Edits to a nanobody against an acylphosphatase

Target, acylphosphatase from Alphaproteobacteria: MPETAIHVYIEGRVQGVWFRGWTQKQAVKLGLSGWVRNLSDGRVEAVFAGEPAKVDTMLSLCRKGPPLARVDNITTSETDAPAGAGFETRPTT

Starting nanobody (VHH), numbered sequentially along the chain: QVQLQESGGGLVQAGGSLRLSCAASGSIFRIDSMGWYRQAPGKEREFVATIRSSGKTDYADSVKGRFTISRDNAKNTVYLQMNSLKPEDTAVYYCAVTATLPGTEDDEYLYWGQGTQVTVSS

Predicted complex (target, then binder):
Amino acid sequence: MPETAIHVYIEGRVQGVWFRGWTQKQAVKLGLSGWVRNLSDGRVEAVFAGEPAKVDTMLSLCRKGPPLARVDNITTSETDAPAGAGFETRPTT
Amino acid sequence: QVQLQESGGGLVQAGGSLRLSCAASGSIFRIDSMGWYRQAPGKEREFVATIRSSGKTDYADSVKGRFTISRDNAKNTVYLQMNSLKPEDTAVYYCAVTATLPGTEDDEYLYWGQGTQVTVSS
């Protein structure tokens, strides 16, 4: 099956609210690969790769985010699928 | 390793007030965000309010102007002052906290309380 990879920036009150852990949990449930991290400017950054319908579902989930988050904006772009399987959390940069 | 204990729920007449409390205890390195959700019978759990360690707050539109969230960082406790209560505020109220544990300071985790019932009679 063709796969897609979508890079995202997530803005709002999205750090200190379990965003990375929540994202990894949802992505694993959907069978997606990729990664998520905090950025020092206050944003969350991620790449979701996998079946297009599953990536779309993940993006819809991110618009709400985990319970204590407030998501104000999500910027998306197409990207190359990351190497490796699974979904990881990465250190803040 | 983090336990949350809510208190302060109960039965109150419409127009009345209640104050909820939630104390976090256990092995905690840092508490980041604290907040409240509620769930009425047959409905999905919905956001009520959050407060960050900085003191910044966010509220659901349905409670703005009536509810006030605050926190006491020395006691690891979050409060929800609920004024001008309406029957539609009837729900189980859940405390939620994001915290990091010793040895895992790079990652926070989300913890939930058991819930406290608020019933507003007309």
């Amino acid at each position: 099956m063709p796969e897609t990879a979508i890079h995202v920036y997530i803005e709002g009150r999205v750090q200190g609210v379990w965003f990375r852990g929540w994202t990894q949990k949802q992505a694993v449930k959907l069978g997606l690969s990729g990664w998520v991290r905090n950025l020092s400017d206050g944003r969350v950054e991620a790449v979701f790769a996998g079946e297009p319908a599953k990536v779309d579902t993940m993006l819809s989930l991110c618009r709400k985010g985990p319970p204590l988050a407030r998501v104000d904006n999500i910027t998306t772009s197409e990207t190359d699928a990351p190497a490796g399987a699974g979904f990881e959390t990465r250190p803040t940069t | 390793q983090v336990q949350l204990q809510e208190s302060g729920g109960g039965l109150v007449q419409a127009g009345g007030s209640l104050r909820l409390s939630c104390a976090a205890s256990g092995s905690i390195f840092r508490i980041d965000s604290m907040g409240w959700y509620r769930q009425a019978p047959g409905k999905e759990r919905e956001f009520v309010a959050t407060i960050r360690s900085s003191g910044k707050t966010d509220y659901a539109d349905s409670v703005k102007g009536r509810f006030t969230i605050s926190r006491d960082n020395a006691k690891n406790t979050v409060y929800l002052q609920m004024n001008s209560l309406k029957p539609e505020d009837t729900a189980v109220y859940y405390c939620a906290v994001t915290a990091t544990l010793p040895g895992t300071e790079d990652d926070e985790y989300l913890y939930w309380g058991q819930g406290t019932q608020v019933t507003v009679s007309s």

All structures and outcomes here are computed predictions, not experimental measurements.

(1) The first variant combines S33→G in binder CDR1 with Y109→W in CDR3. S33 hydrogen-bonds to the backbone of target G16, and Y109 grazes target W18. The variant is a poorer predicted binder than the starting design, which remains the incumbent. It cannot be placed reliably on the target, so contacts cannot show which edit is responsible.

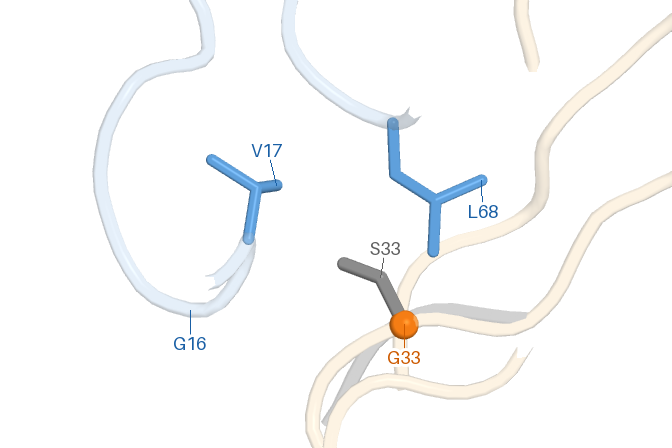
S33→G, overlaid on the earlier pose near target G16, V17 and L68, with old side chains gray, new ones orange and target residues blue in all close-ups. These views use one predicted model apiece and draw its polar contacts as dashes; some don't hold up in repeat predictions, and the text doesn't count them.

(2) T98→V replaces a CDR3 threonine that lies against target G16 and V17 and hydrogen-bonds to the G16 backbone. The result is a far better predicted binder and becomes the incumbent. V98 rests on target V17 and W18. Binder E108 exchanges its hydrogen bond to target V17 for one from its own backbone to W18, while binder L110 loses target L68. Valine keeps threonine's size and branching without the hydroxyl, which probably suits this nonpolar patch.

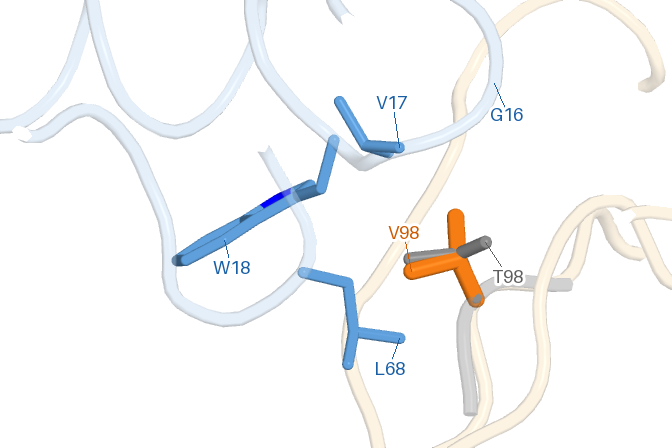
T98→V beside target G16, V17, W18 and L68.

(3) Y109→H puts a smaller, more polar ring at a CDR3 position that only brushes target W18. This is a much poorer predicted binder than the incumbent. H109 is equally peripheral, but binder D106 loses its backbone hydrogen bond to target R20, and binder E108 loses its hold on target G16. The tyrosine may act indirectly, by supporting the shape of CDR3.

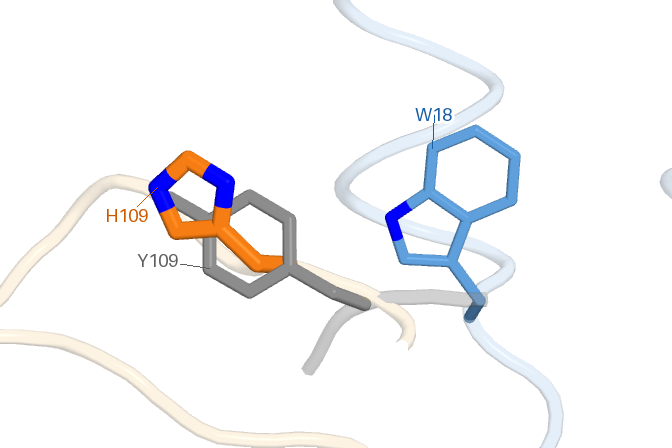
Y109→H with target W18.

(4) M34→F in CDR1 is paired with Y109→E. The original residues make marginal contact with target L68 and W18, respectively. Together the edits give a far poorer predicted binder. E109 forms a salt bridge with target K25, F34 has no persistent contact, and the pose shifts: binder Y37 moves its packing from target P67 to L68, binder F47 replaces T50 against target R13, and binder D32 leaves target G16. The new salt bridge apparently cannot offset the rearrangement, which either edit could cause.

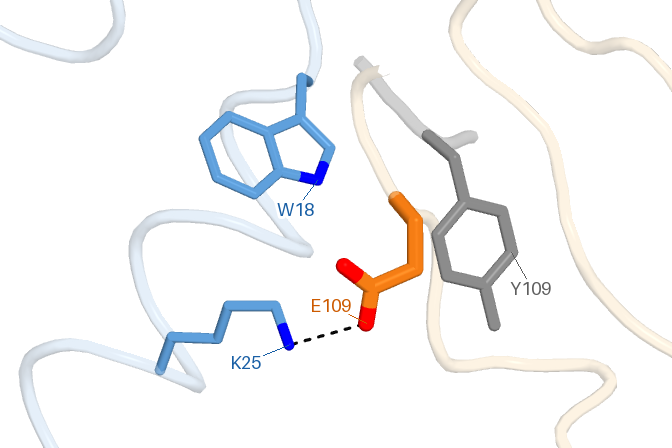
Y109→E with target W18 and K25.

(5) S33→T and L110→F enlarge residues in CDR1 and CDR3. S33 hydrogen-bonds to the target G16 backbone, and L110 sits against target W18 and P67. A better predicted binder results, and both edits are carried forward. T33 keeps the hydrogen bond, adds one between its own backbone and that of G16, and contacts target V17 and L68. F110 spans target W18, P67 and L68, and binder T50 also meets L68. The added methyl group and aromatic ring plausibly cover this hydrophobic surface more fully, although their contributions cannot be separated.

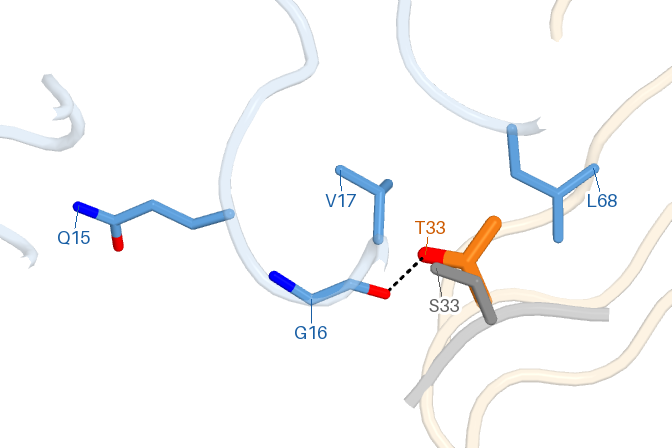
S33→T beside target Q15, G16, V17 and L68.

(6) V98→Y accompanies the reversion F110→L in CDR3. V98 contacts target V17 and W18, while F110 covers target W18, P67 and L68. The variant is a far poorer predicted binder, with no dependable pose. Because earlier incumbents accommodate leucine at 110, crowding by the tyrosine is a reasonable suspicion, but that edit is not isolated.

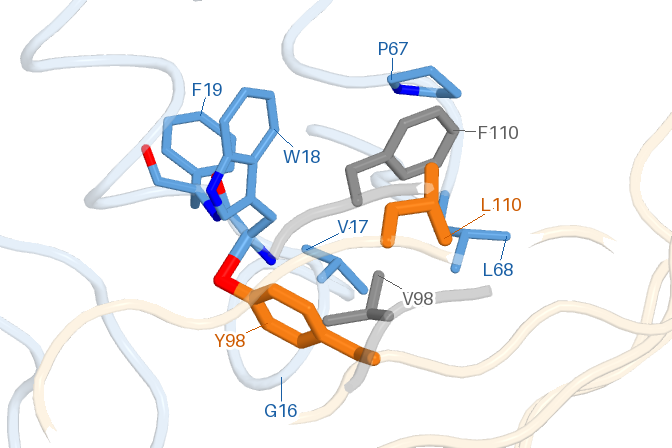
V98→Y and F110→L with target G16 to F19, P67 and L68.

(7) In CDR2, T50→W replaces a threonine that hydrogen-bonds to target R13 and lies against both R13 and L68. Relative to the incumbent, this is a much poorer predicted binder. W50 still touches R13 but lacks the hydrogen bond and the L68 contact. Binder T33 loses its main-chain pairing with target G16 and its contact with V17, and binder R52 leaves target R13. Despite new packing by binder Y37 and E108, the indole seems too bulky for a site suited to a small polar group.

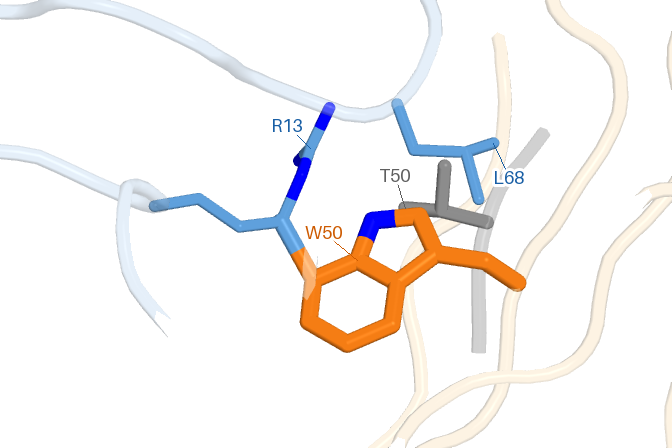
T50→W with target R13 and L68.

(8) D32→N removes a charge from a CDR1 residue resting on target G16. Alongside it, R52→D reverses the charge of a CDR2 residue that lies against target R13, itself positive. The pair yields a better predicted binder, the new incumbent. N32 keeps the G16 contact, and D52 makes no lasting contact with the target. Relief of repulsion between the arginines is a likely explanation, though the edit at 32 may also contribute.

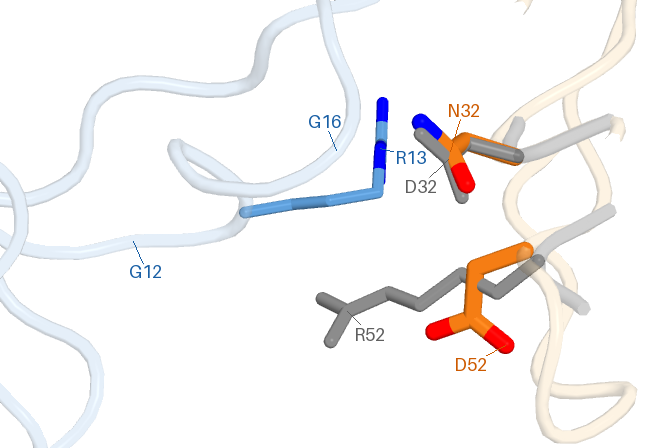
R52→D and D32→N with target G12, R13 and G16.

(9) Y109→L substitutes an aliphatic side chain for the CDR3 tyrosine at the edge of target W18. It makes the nanobody a far poorer predicted binder. L109 likewise hardly reaches W18, and binder E44 gains a salt bridge with target K64. However, binder N32 leaves target G16, and binder T33 loses its main-chain bond to G16 and its contact with V17. Hydrophobicity alone does not appear to replace the support that tyrosine gives.

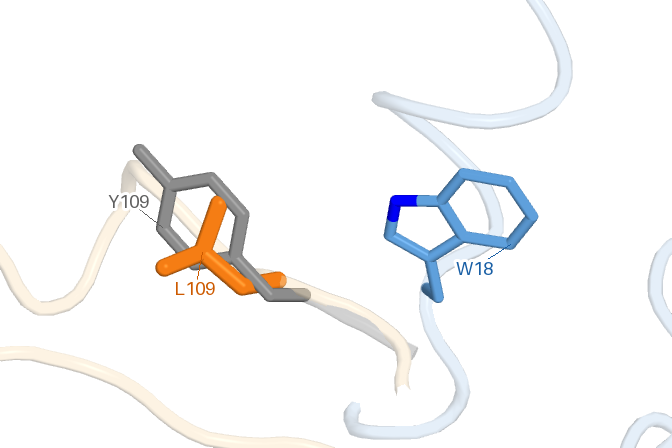
Y109→L with target W18.

(10) E108→K reverses a CDR3 charge. The glutamate forms a salt bridge with target R20, lies against target G16 and W18, and hydrogen-bonds to their backbones. The lysine variant is a much poorer predicted binder. K108 retains only the hydrogen bond from its own backbone to W18, while binder D107 takes over the contact with G16 and the salt bridge to R20. Lysine cannot accept hydrogen bonds through its charged side chain and is probably unwelcome near the arginine.

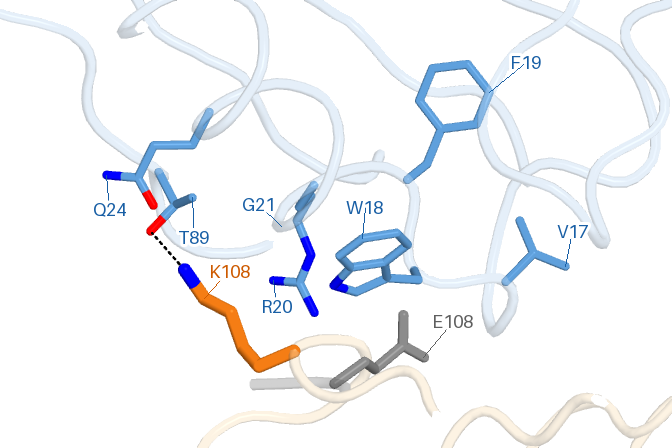
E108→K with target V17 to G21, Q24 and T89.

(11) G35→H in CDR1 is combined with T50→I in CDR2. G35 scarcely contacts target L68, whereas T50 touches it and hydrogen-bonds to target R13. The combination is a far poorer predicted binder. No trustworthy pose emerges, so added bulk near L68 and loss of the hydroxyl are only possible explanations.

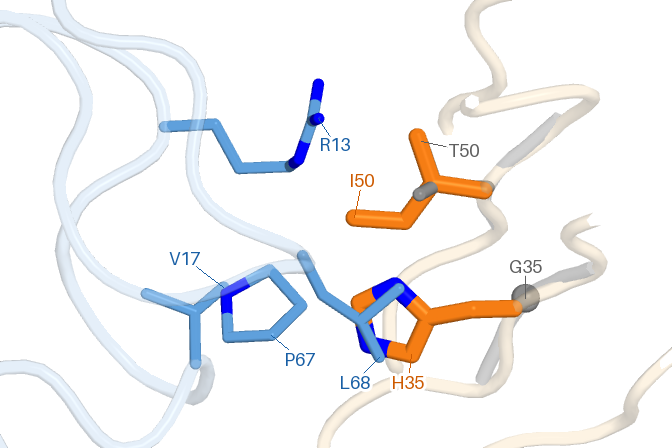
T50→I and G35→H, overlaid on the earlier pose with target R13, V17, P67 and L68.

(12) V97→A and E108→Y both fall in CDR3. V97 grazes target L68, and E108 engages target G16, W18 and R20. This variant is a much poorer predicted binder than the incumbent. A97 stays marginal. Y108 preserves the packing against G16 and W18 and its own backbone bond to W18, but lacks the salt bridge and the carboxylate's hydrogen bonds. As with lysine, this suggests a need for the acidic group, although an effect of V97→A cannot be excluded.

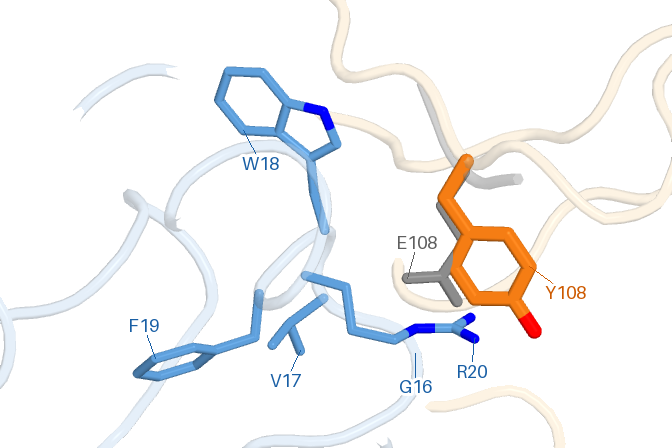
E108→Y beside target G16 to R20.

(13) T50→I now appears alone, at the CDR2 position that touches target L68 and hydrogen-bonds to target R13. The edit gives a poorer predicted binder. I50 contacts both residues but cannot make the hydrogen bond. Binder N32 leaves target G16, binder T33 loses its main-chain bond there, and binder D58 no longer lies against target R13. The threonine's hydroxyl, its smaller size or both seem to matter.

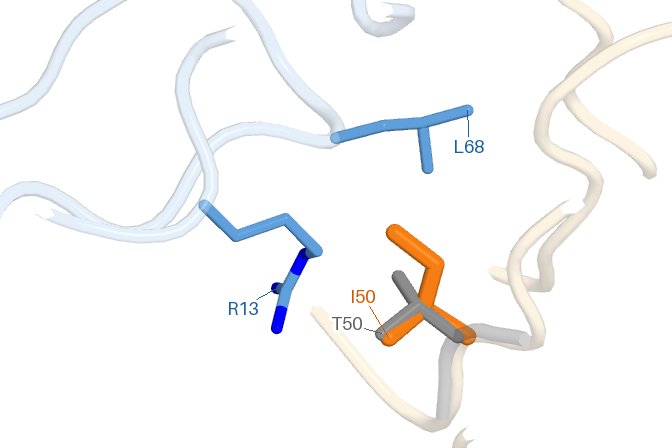
T50→I with target R13 and L68.

(14) G35→A adds a methyl group to the CDR1 glycine that just reaches target L68. The outcome is a far poorer predicted binder. A35 now presses against L68, and binder Y37 shifts its packing from target P67 to L68. Binder T50 loses both L68 and its hydrogen bond to target R13. Glycine probably leaves room for the target leucine, so that even a small side chain disturbs the neighboring contacts.

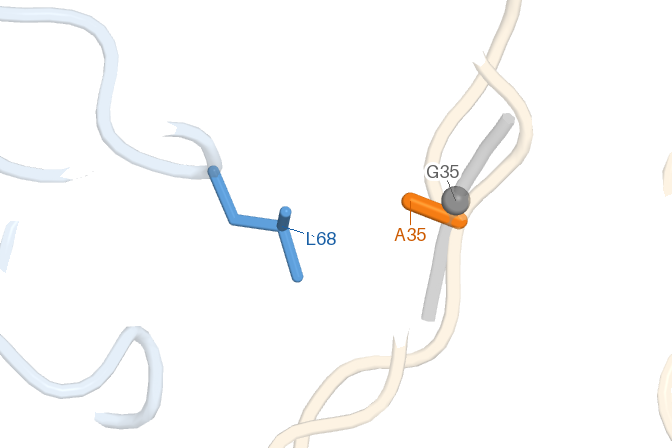
G35→A with target L68.

(15) M34→Y and V98→Y introduce tyrosines into CDR1 and CDR3. M34 brushes target L68, and V98 fits against target G16, V17 and W18. The variant is a much poorer predicted binder, and its placement is uncertain. Both variants containing Y98 lack a reliable pose, consistent with limited space there, but each carries another edit.

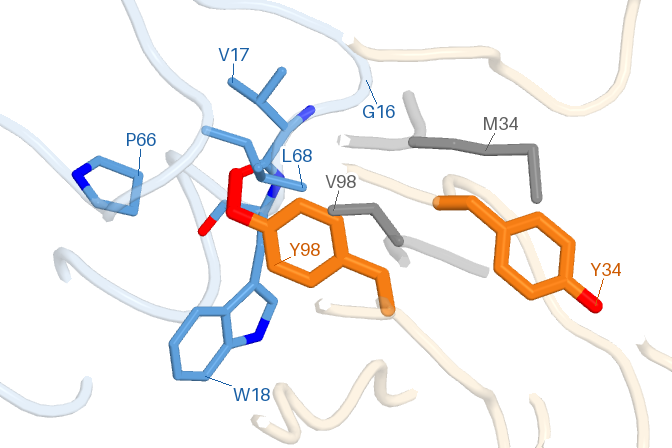
V98→Y and M34→Y with target G16, V17, W18, P66 and L68.

(16) N32→L in CDR1 comes with D106→G in CDR3. N32 rests on target G16, and the D106 backbone hydrogen-bonds to target R20. These edits produce a far poorer predicted binder. L32 still meets G16, but G106 has no stable contact, and binder T33 loses target V17, L68 and its main-chain bond to G16. Binder framework residues E44 and R45 pick up contacts around target K64, G65 and P67. Glycine may loosen CDR3, or leucine may displace CDR1; the variant does not distinguish these.

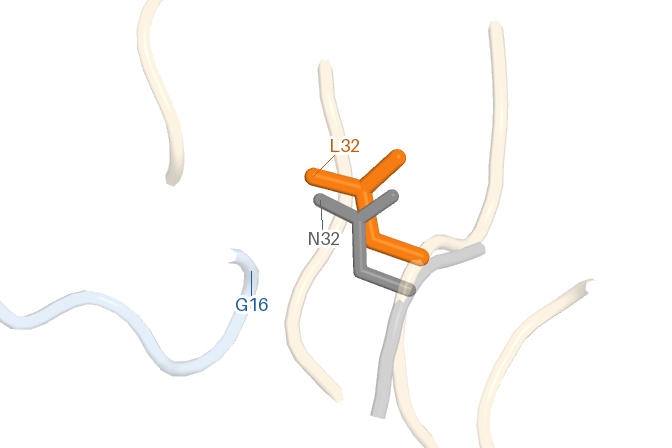
N32→L with target G16.

(17) T50→D and D52→W both alter CDR2. T50 contacts target R13 and L68, hydrogen-bonding to the former, while D52 has no persistent partner. Compared with the incumbent, the variant is a much poorer predicted binder. D50 forms a salt bridge with R13 but gives up L68, and W52 lies against R13 as binder D58 loses its packing there. A charge beside the leucine or crowding around the arginine could outweigh the new interactions.

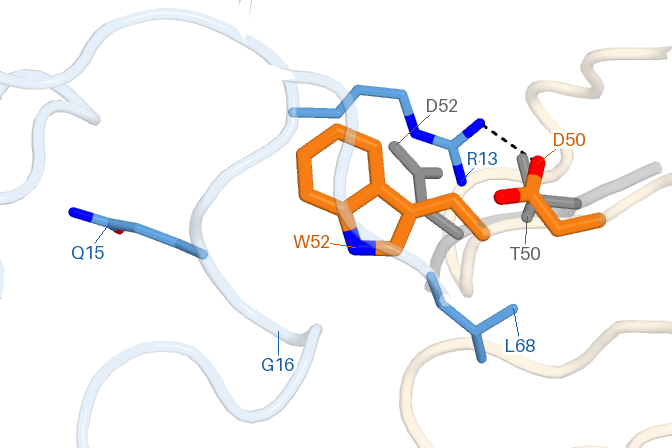
T50→D and D52→W with target R13, Q15, G16 and L68.

The best design overall is variant 8, which carries D32→N, S33→T, R52→D, T98→V and L110→F. It is a far better predicted binder than the starting nanobody, and its interface is modelled with confidence.

Final sequence: QVQLQESGGGLVQAGGSLRLSCAASGSIFRINTMGWYRQAPGKEREFVATIDSSGKTDYADSVKGRFTISRDNAKNTVYLQMNSLKPEDTAVYYCAVVATLPGTEDDEYFYWGQGTQVTVSS

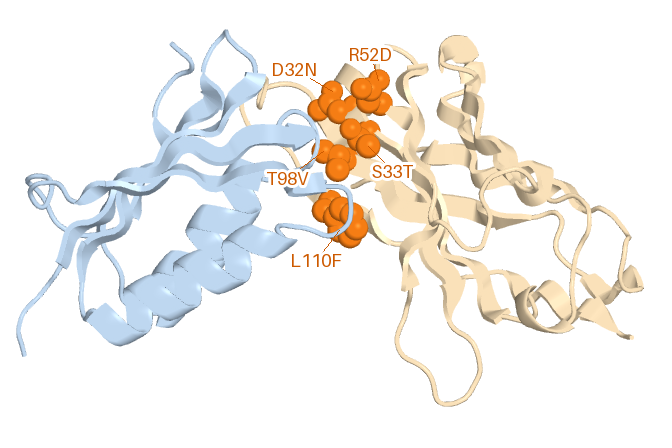
The final complex, with the target pale blue, the binder pale orange and side chains that differ from the start as orange spheres.

The predictions favor a binder that covers the target's loop residues G16, V17, W18, P67 and L68 with closely fitting side chains, hydrogen-bonds to their backbone, and offers acidic groups to the flanking arginines. On the binder, a compact nonpolar valine at 98 has the clearest support. Threonine at 33 and phenylalanine at 110 are favored as a pair, and Y37, A96 and W112 complete the packing around target P67 and L68. Binder E108 supplies a carboxylate for target R20 and the nearby backbone, while binder T50 offers a small, neutral hydrogen-bonding group to target R13. Binder D58, never edited, pairs with target R13 and R70. Aspartate in place of arginine at binder position 52 is favored together with asparagine at 32.

The predictions also favor keeping binder G35 and Y109, although both hardly touch the target. They disfavor a side chain at 35, bulk or loss of the hydroxyl at 50, loss of the acid at 108 and, less certainly, a large aromatic ring at 98. Variants that gain a salt bridge while disturbing the central contacts are consistently poorer predicted binders.